# Mutating an antibody Fv against a bacterial DUF86 protein

An arginine sits in the middle of this mostly helical site on a bacterial DUF86 domain-containing protein, with a hydrophobic patch on one side and a run of glutamates on the other. The structures and outcomes described here are model predictions, so experiments might tell a different story.

The target: MRIPDRIRVEHIDEAISEIESYIAGVTEEEFRESSLIRSATIRQFEIIGEAANAVSEEFENQHPEIPWRLWANFRNVLIHQYFGVDYAEVYKTVQNDMPELKSHIRNILSHSQAES

The starting Fv: VH: EVQLVESGPALVKPTQTLTLTCSFSGFSLSTSGVFVSWIRQPPGKALEWLALIEIAEDDDYITYSSSLKTRLTISKDTSKSQVVLTMTNMDPVDTATYYCARLGGGSSFLKGGLELWGRGTLVTVSS VL: QPVLTQPPSASGTPGQRVTISCSGSSSIILKYYLSWYQQVPGTAPKLLIYGSNNRPSGVPDRFSGSKSATSASLAISGLQSEDEADYYCAAAKLTRNISAVFGGGTKLTVL

A model of the two together, with the target as the first chain:
Amino acid sequence: MRIPDRIRVEHIDEAISEIESYIAGVTEEEFRESSLIRSATIRQFEIIGEAANAVSEEFENQHPEIPWRLWANFRNVLIHQYFGVDYAEVYKTVQNDMPELKSHIRNILSHSQAES
Amino acid sequence: EVQLVESGPALVKPTQTLTLTCSFSGFSLSTSGVFVSWIRQPPGKALEWLALIEIAEDDDYITYSSSLKTRLTISKDTSKSQVVLTMTNMDPVDTATYYCARLGGGSSFLKGGLELWGRGTLVTVSS
Amino acid sequence: QPVLTQPPSASGTPGQRVTISCSGSSSIILKYYLSWYQQVPGTAPKLLIYGSNNRPSGVPDRFSGSKSATSASLAISGLQSEDEADYYCAAAKLTRNISAVFGGGTKLTVL
Repeated sequence: MRIPDRIRVEHIDEAISEIESYIAGVTEEEFRESSLIRSATIRQFEIIGEAANAVSEEFENQHPEIPWRLWANFRNVLIHQYFGVDYAEVYKTVQNDMPELKSHIRNILSHSQAES
Repeated sequence: EVQLVESGPALVKPTQTLTLTCSFSGFSLSTSGVFVSWIRQPPGKALEWLALIEIAEDDDYITYSSSLKTRLTISKDTSKSQVVLTMTNMDPVDTATYYCARLGGGSSFLKGGLELWGRGTLVTVSS
Repeated sequence: QPVLTQPPSASGTPGQRVTISCSGSSSIILKYYLSWYQQVPGTAPKLLIYGSNNRPSGVPDRFSGSKSATSASLAISGLQSEDEADYYCAAAKLTRNISAVFGGGTKLTVL
């Protein structure tokens, strides 16, 4: 049985909420120095990528404001750097790119309640 | 330093197949999630997007311009750090400078910015 | 014909602010990822703006981007002679079927 696209979007929303809770009040320096916060944040980006890869093509075409293919591969960008995981780029993504994704995700979830 | 260099024939006859190679230096093509695009530009005219390939060992992602997809094939050879574009049934209107370009890393990646470009190679299709 | 429309030319004098427009349907302008490229004649394009209003590292802050419902704009403040070039807007759909389109280009002359 195929998981509905809305459930995949809810998984993205939940992963965003987890990252927000991990990073609340955390500076970039504190982020770099905490292996627990770093690992937890990266795991949530993997969940975002898995869900983004799993939504249907039809759903993606209805919501082109989300760069679905690039979020699906984002973990690979973060892991393949010359001196280890690029934790500064992880922190920047949380601060600069994740709020836009959150806004789009929440907009999608607010509209699909009318389907039942 | 990271560089892309296009190579291929400068002159092609009508109906022949064009083969272009984009060679990379200064970064790995193995598992890095690198996206490479081909773009062409006829003399004095606008840029035209042709194709894109993701460079990954276990999953290839490929897309083509819808108007040209029946004529285009893109592939990779990660052992040689190369991406190859072929275009069948060349016509004089296909005369252009052909570029390869890479999506940026970091901040521009999620918004599709082509940050790194080769110098381009002019391909003339004889009349 | 291109989906993104640019004026074929623009001009300004050193120190002025110049704006180059890029028009398209609201579905493209509002929903796709917009970028601007500078191309000095005889060279490859260079990314100036991505995601409508972001500058990559090394691009001066006198270059800025913005958009409205059917139009994107590139603004160049403090115009310099080396800004004389062709400027292209581009829009990308970044779903599983990535595709892109370029505008027709604008030739900027610095008087």

Numbering runs sequentially along each chain, without an antibody numbering scheme. The arginine is target R69, and the patch comprises L70, W71, F74 and V77. Each candidate is built on, and compared with, the best design so far, which I call the baseline.

## Light-chain S52A

The predicted binding verdict on light-chain S52A: improved. Neither side chain makes steady contact from this CDR-L2 position, so any effect is presumably indirect. Elsewhere, the heavy-chain G33 backbone gains a hydrogen bond to target N73, while heavy-chain T31 loses one to target H80. The mutation joins the baseline.

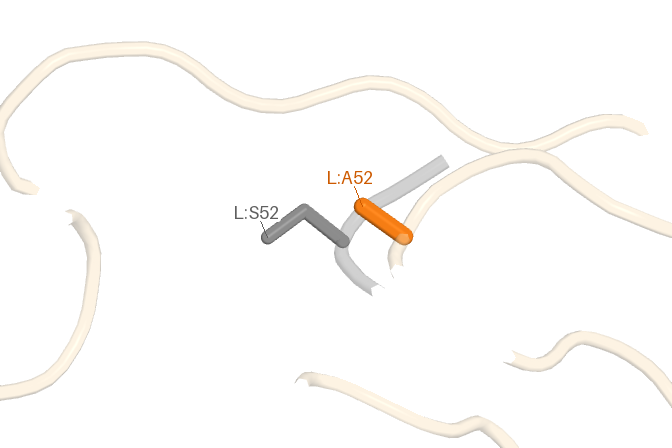
Light-chain S52A has no target residue near enough to draw; in the close-ups, old side chains are gray, new ones orange and target residues blue. Here and below, any dashes link polar atoms that lie close in one sampled model; the text follows the consensus of the predictions, so the two can differ.

## Heavy-chain A56S + light-chain L94M

Given this pair, the model expects better binding. Heavy-chain S56, in CDR-H2, only grazes target R69 and N73. Light-chain M94, in CDR-L3, lies against target P67 and L70 as leucine did, and its backbone now bonds to R69 as well as W68. Flexible methionine may suit that nonpolar surface, but I cannot divide the credit. Both mutations stay.

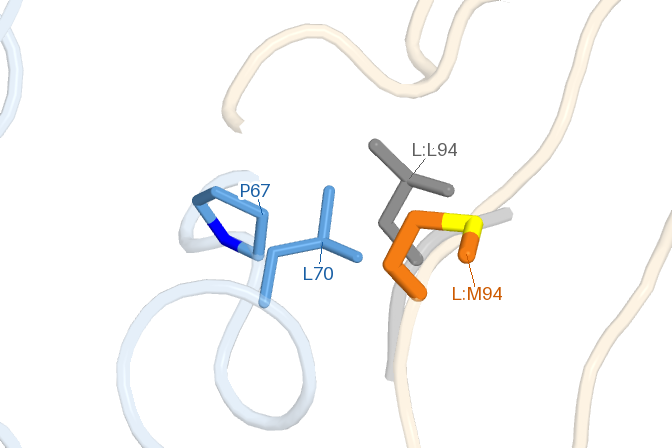
Light-chain L94M beside target P67 and L70.

## Heavy-chain S107T + light-chain T95S

My read on these two: probably a loss in predicted affinity. In CDR-H3, S107 hydrogen-bonds to target E89, whereas threonine merely brushes it, perhaps because branching misaligns the hydroxyl. Light-chain S95 keeps threonine's contacts with target E60 and N61. The lost bond is the likelier cause, though it is not isolated. The baseline stands.

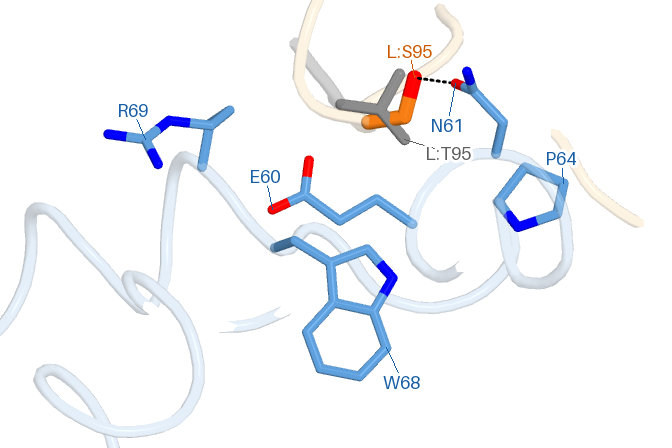
Light-chain T95S with target E60, N61, P64, W68 and R69.

## Heavy-chain S32G

Taken alone, heavy-chain S32G may well bind more tightly than the baseline, according to the model. This CDR-H1 serine rests on target N76, which glycine hardly reaches. Yet the heavy-chain T31 backbone now bonds to N76 and heavy-chain S56 to N73, although heavy-chain E57 loses a salt bridge to target R75. Glycine may let the loop settle against the helix, and it is carried forward.

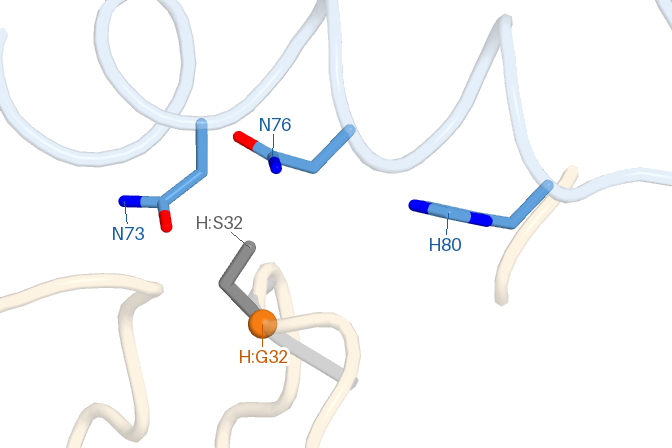
Heavy-chain S32G near target N73, N76 and H80.

## Heavy-chain F35Q

From what the model says, heavy-chain F35Q likely weakens binding. The CDR-H1 ring covers target R69, L70 and N73; glutamine only skims R69 and N73. Heavy-chain E54 and S56 also lose their hydrogen bonds to N73, suggesting that the ring supports its polar neighbours. Phenylalanine stays.

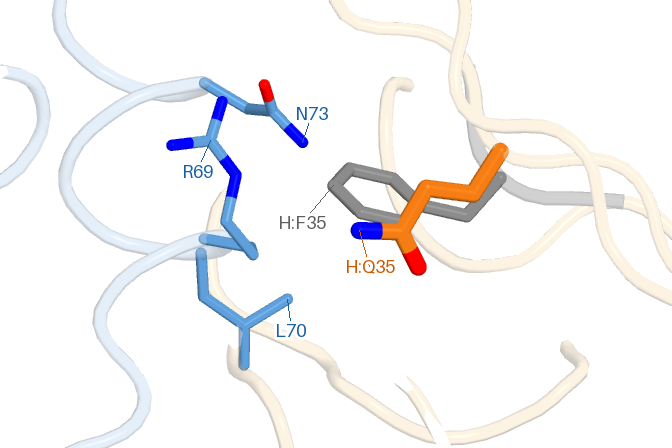
Heavy-chain F35Q facing target R69, L70 and N73.

## Light-chain Y33L + I98K

The computed verdict here: binding improves. In CDR-L1, Y33 bonds to the backbone of target E65 and leans on P67, while leucine makes only glancing contact with P67 and L70. In CDR-L3, K98 lies along target R69 as isoleucine did, but brings two positive charges together. These contacts do not explain the gain. Both mutations enter the baseline.

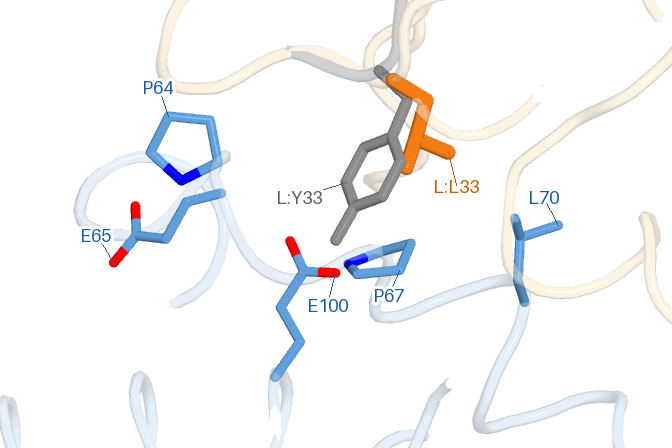
Light-chain Y33L with target P64, E65, P67, L70 and E100.

## Heavy-chain F35A + I55V

With these mutations, the model expects diminished binding. Alanine gives up all the ring's steady contacts, and the heavy-chain G33 bond to target N73 disappears. Position 55 scarcely meets N73 with either side chain. Given the glutamine result, I suspect the missing ring. Neither mutation is kept.

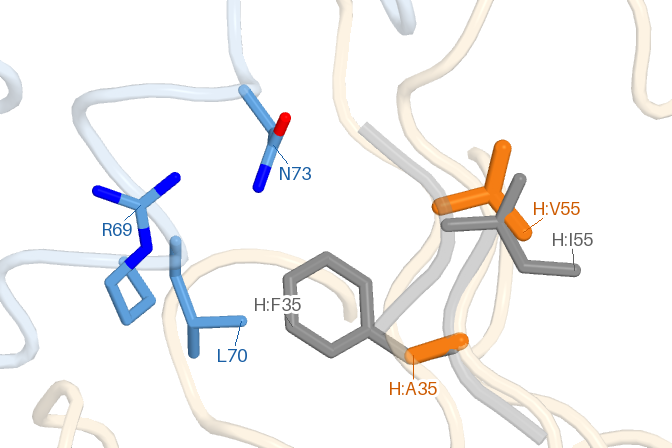
Heavy-chain F35A + I55V around target R69, L70 and N73.

## Heavy-chain F109L + light-chain K31R

I read this prediction as a probable drop in affinity. Heavy-chain F109, in CDR-H3, spreads over target L70, N73, F74 and V77, and leucine keeps only a tenuous hold there. Light-chain R31 goes beyond lysine's packing on target E65, adding a salt bridge to it and hydrogen bonds to the Q62 and E65 backbone. Those exposed polar contacts plausibly cannot repay the lost hydrophobic burial. The baseline is unchanged.

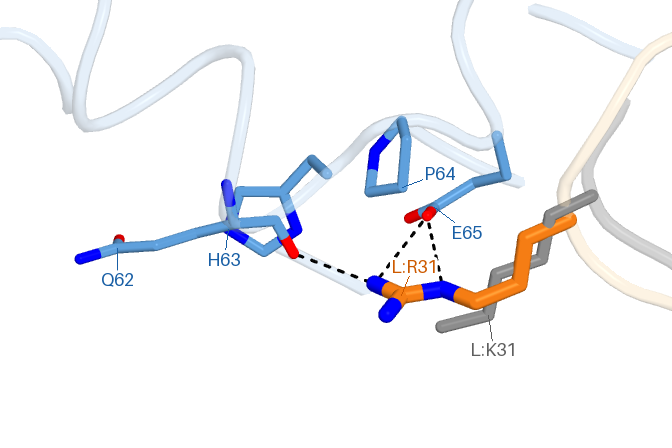
Light-chain K31R beside target Q62, H63, P64 and E65.

## Heavy-chain Y61L

On its own, heavy-chain Y61L is predicted to bind about as tightly as the baseline. Leucine takes tyrosine's place against target R69, so nonpolar bulk seems sufficient at this CDR-H2 position. With nothing gained, tyrosine remains.

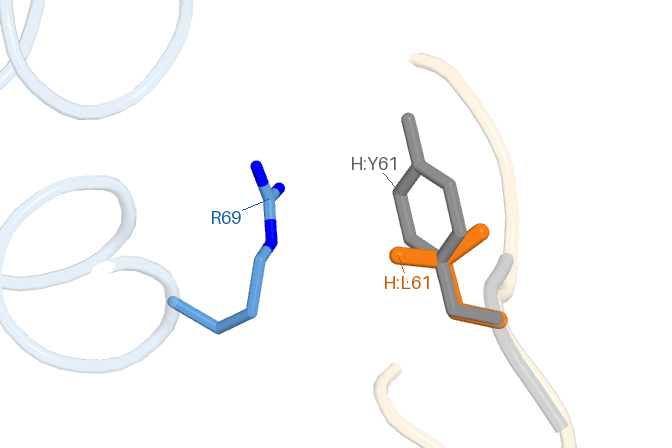
Heavy-chain Y61L against target R69.

## Heavy-chain F35E + Y61D

The model says this pair likely reduces binding. Acids near target R69 might seem attractive, but neither forms a salt bridge, and both lose the packing of the rings they replace. Heavy-chain hydrogen bonds to target N73 and N76 go too. Charge here is apparently no substitute for shape, and both mutations are dropped.

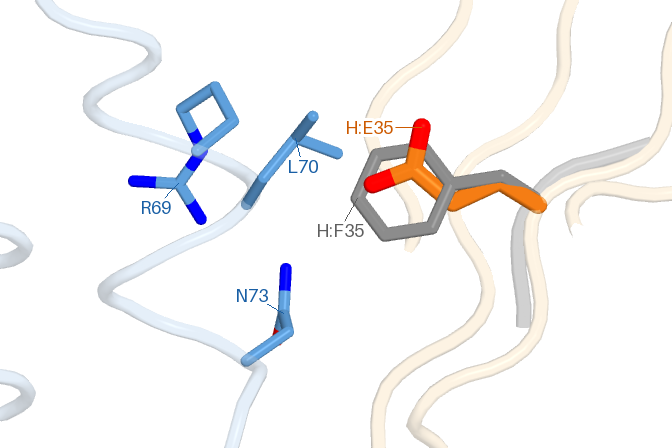
Heavy-chain F35E near target R69, L70 and N73.

## Light-chain K31Y + M94Y

Predicted binding for this candidate: steady. Light-chain Y31 adds target P64 to the existing contact with E65. Y94 reproduces methionine's packing on P67 and L70 and its backbone bonds to W68 and R69, which need no particular side chain. The baseline is retained.

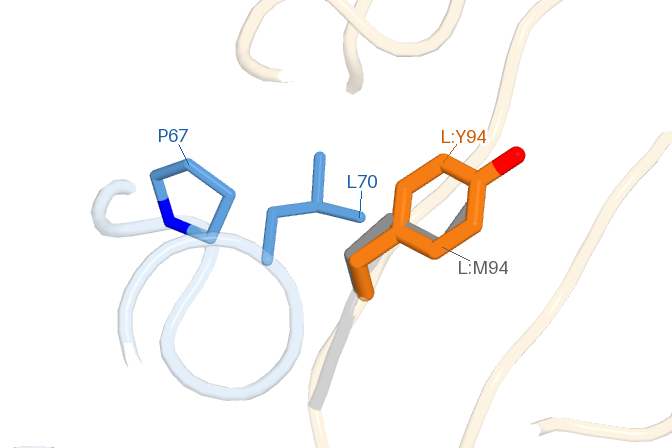
Light-chain M94Y over target P67 and L70.

## Heavy-chain E57L

Given heavy-chain E57L, the model expects essentially unaltered binding. In the current baseline this CDR-H2 glutamate again bridges to target R75 and hydrogen-bonds to N76; leucine simply rests on N76. Perhaps that packing offsets polar bonds that water competes for anyway. Glutamate stays.

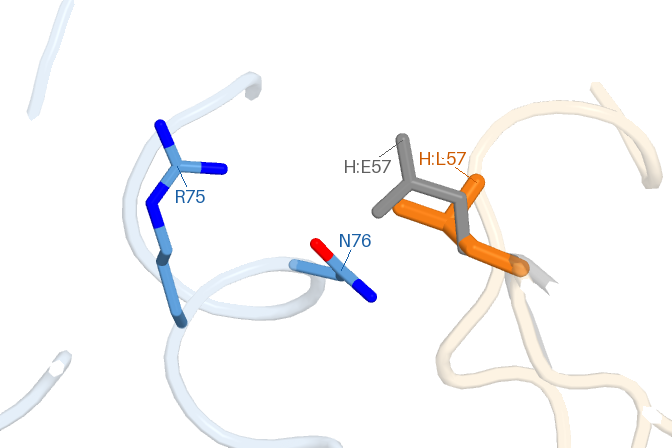
Heavy-chain E57L beside target R75 and N76.

## Heavy-chain E54S

My read on heavy-chain E54S: probably a large loss in predicted affinity. This CDR-H2 glutamate lies against target R69, forms a salt bridge with it and hydrogen-bonds to N73. Serine, short and neutral, only brushes N73. Heavy-chain F35 also slips off R69, and the T31 and G33 backbone bonds vanish, so the glutamate seems to organize the whole neighbourhood. The mutation is rejected.

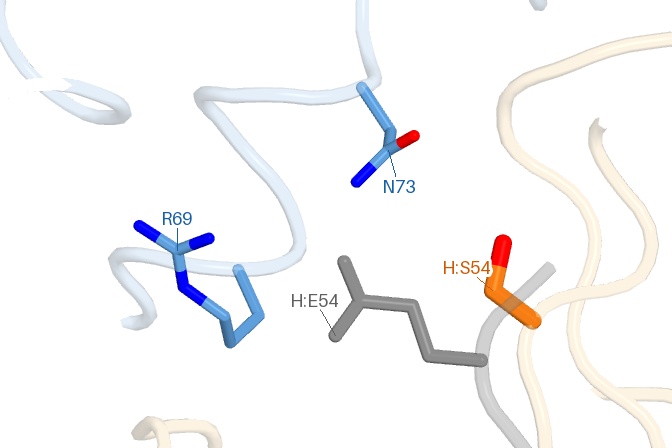
Heavy-chain E54S with target R69 and N73.

## Heavy-chain T31Y + S56A

Together, these may well bind as tightly as the baseline, by the model's estimate. Heavy-chain Y31 keeps the backbone bond to target N76 and adds packing on Q81, while A56 forfeits serine's bond to N73. The effects could cancel, or both could be small. Neither mutation is adopted.

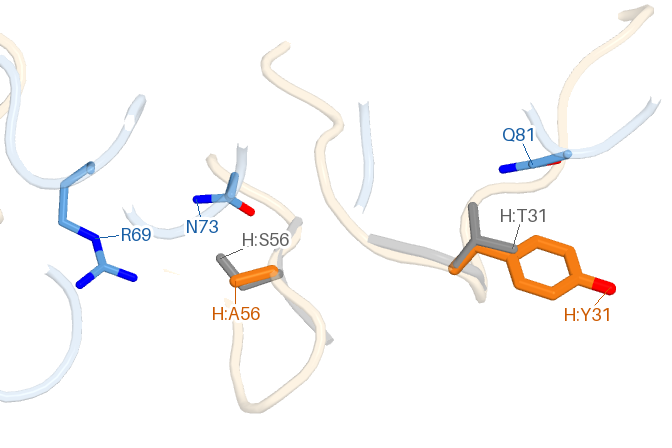
Heavy-chain T31Y + S56A among target R69, N73 and Q81.

## The resulting design

The best design carries heavy-chain S32G + A56S and light-chain Y33L + S52A + L94M + I98K. It is predicted to bind far better than the start, with a confidently modelled interface.

Its sequence: VH: EVQLVESGPALVKPTQTLTLTCSFSGFSLSTGGVFVSWIRQPPGKALEWLALIEISEDDDYITYSSSLKTRLTISKDTSKSQVVLTMTNMDPVDTATYYCARLGGGSSFLKGGLELWGRGTLVTVSS VL: QPVLTQPPSASGTPGQRVTISCSGSSSIILKYLLSWYQQVPGTAPKLLIYGANNRPSGVPDRFSGSKSATSASLAISGLQSEDEADYYCAAAKMTRNKSAVFGGGTKLTVL

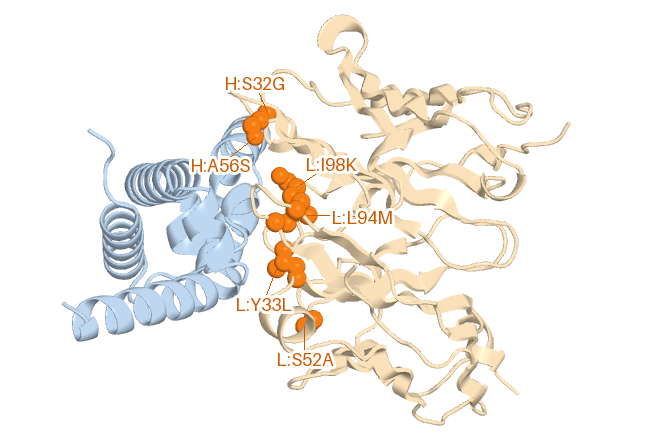
The final complex, with the target pale blue, the binder pale orange and side chains that differ from the start as orange spheres.

## What this target wants

The predictions favor a long acidic side chain at heavy-chain 54, bridging target R69 and N73, with phenylalanine alongside at heavy-chain 35. Heavy-chain 61 accepts tyrosine or leucine against R69, and glycine suits heavy-chain 32.

The hydrophobic patch appears to want heavy-chain F109, accompanied by L110. Around it, heavy-chain S107 bonds to target E89, heavy-chain K111 pairs with target D97 and E100, and light-chain R96 with target E60, though L110, K111 and R96 were never varied. Light-chain 94 supplies backbone bonds to target W68 and R69, and accommodates several bulky side chains over P67 and L70.

The predictions argue against shortening heavy-chain E54 to serine, replacing the central phenylalanines with smaller or polar residues, and counting on peripheral salt bridges to make up for lost packing.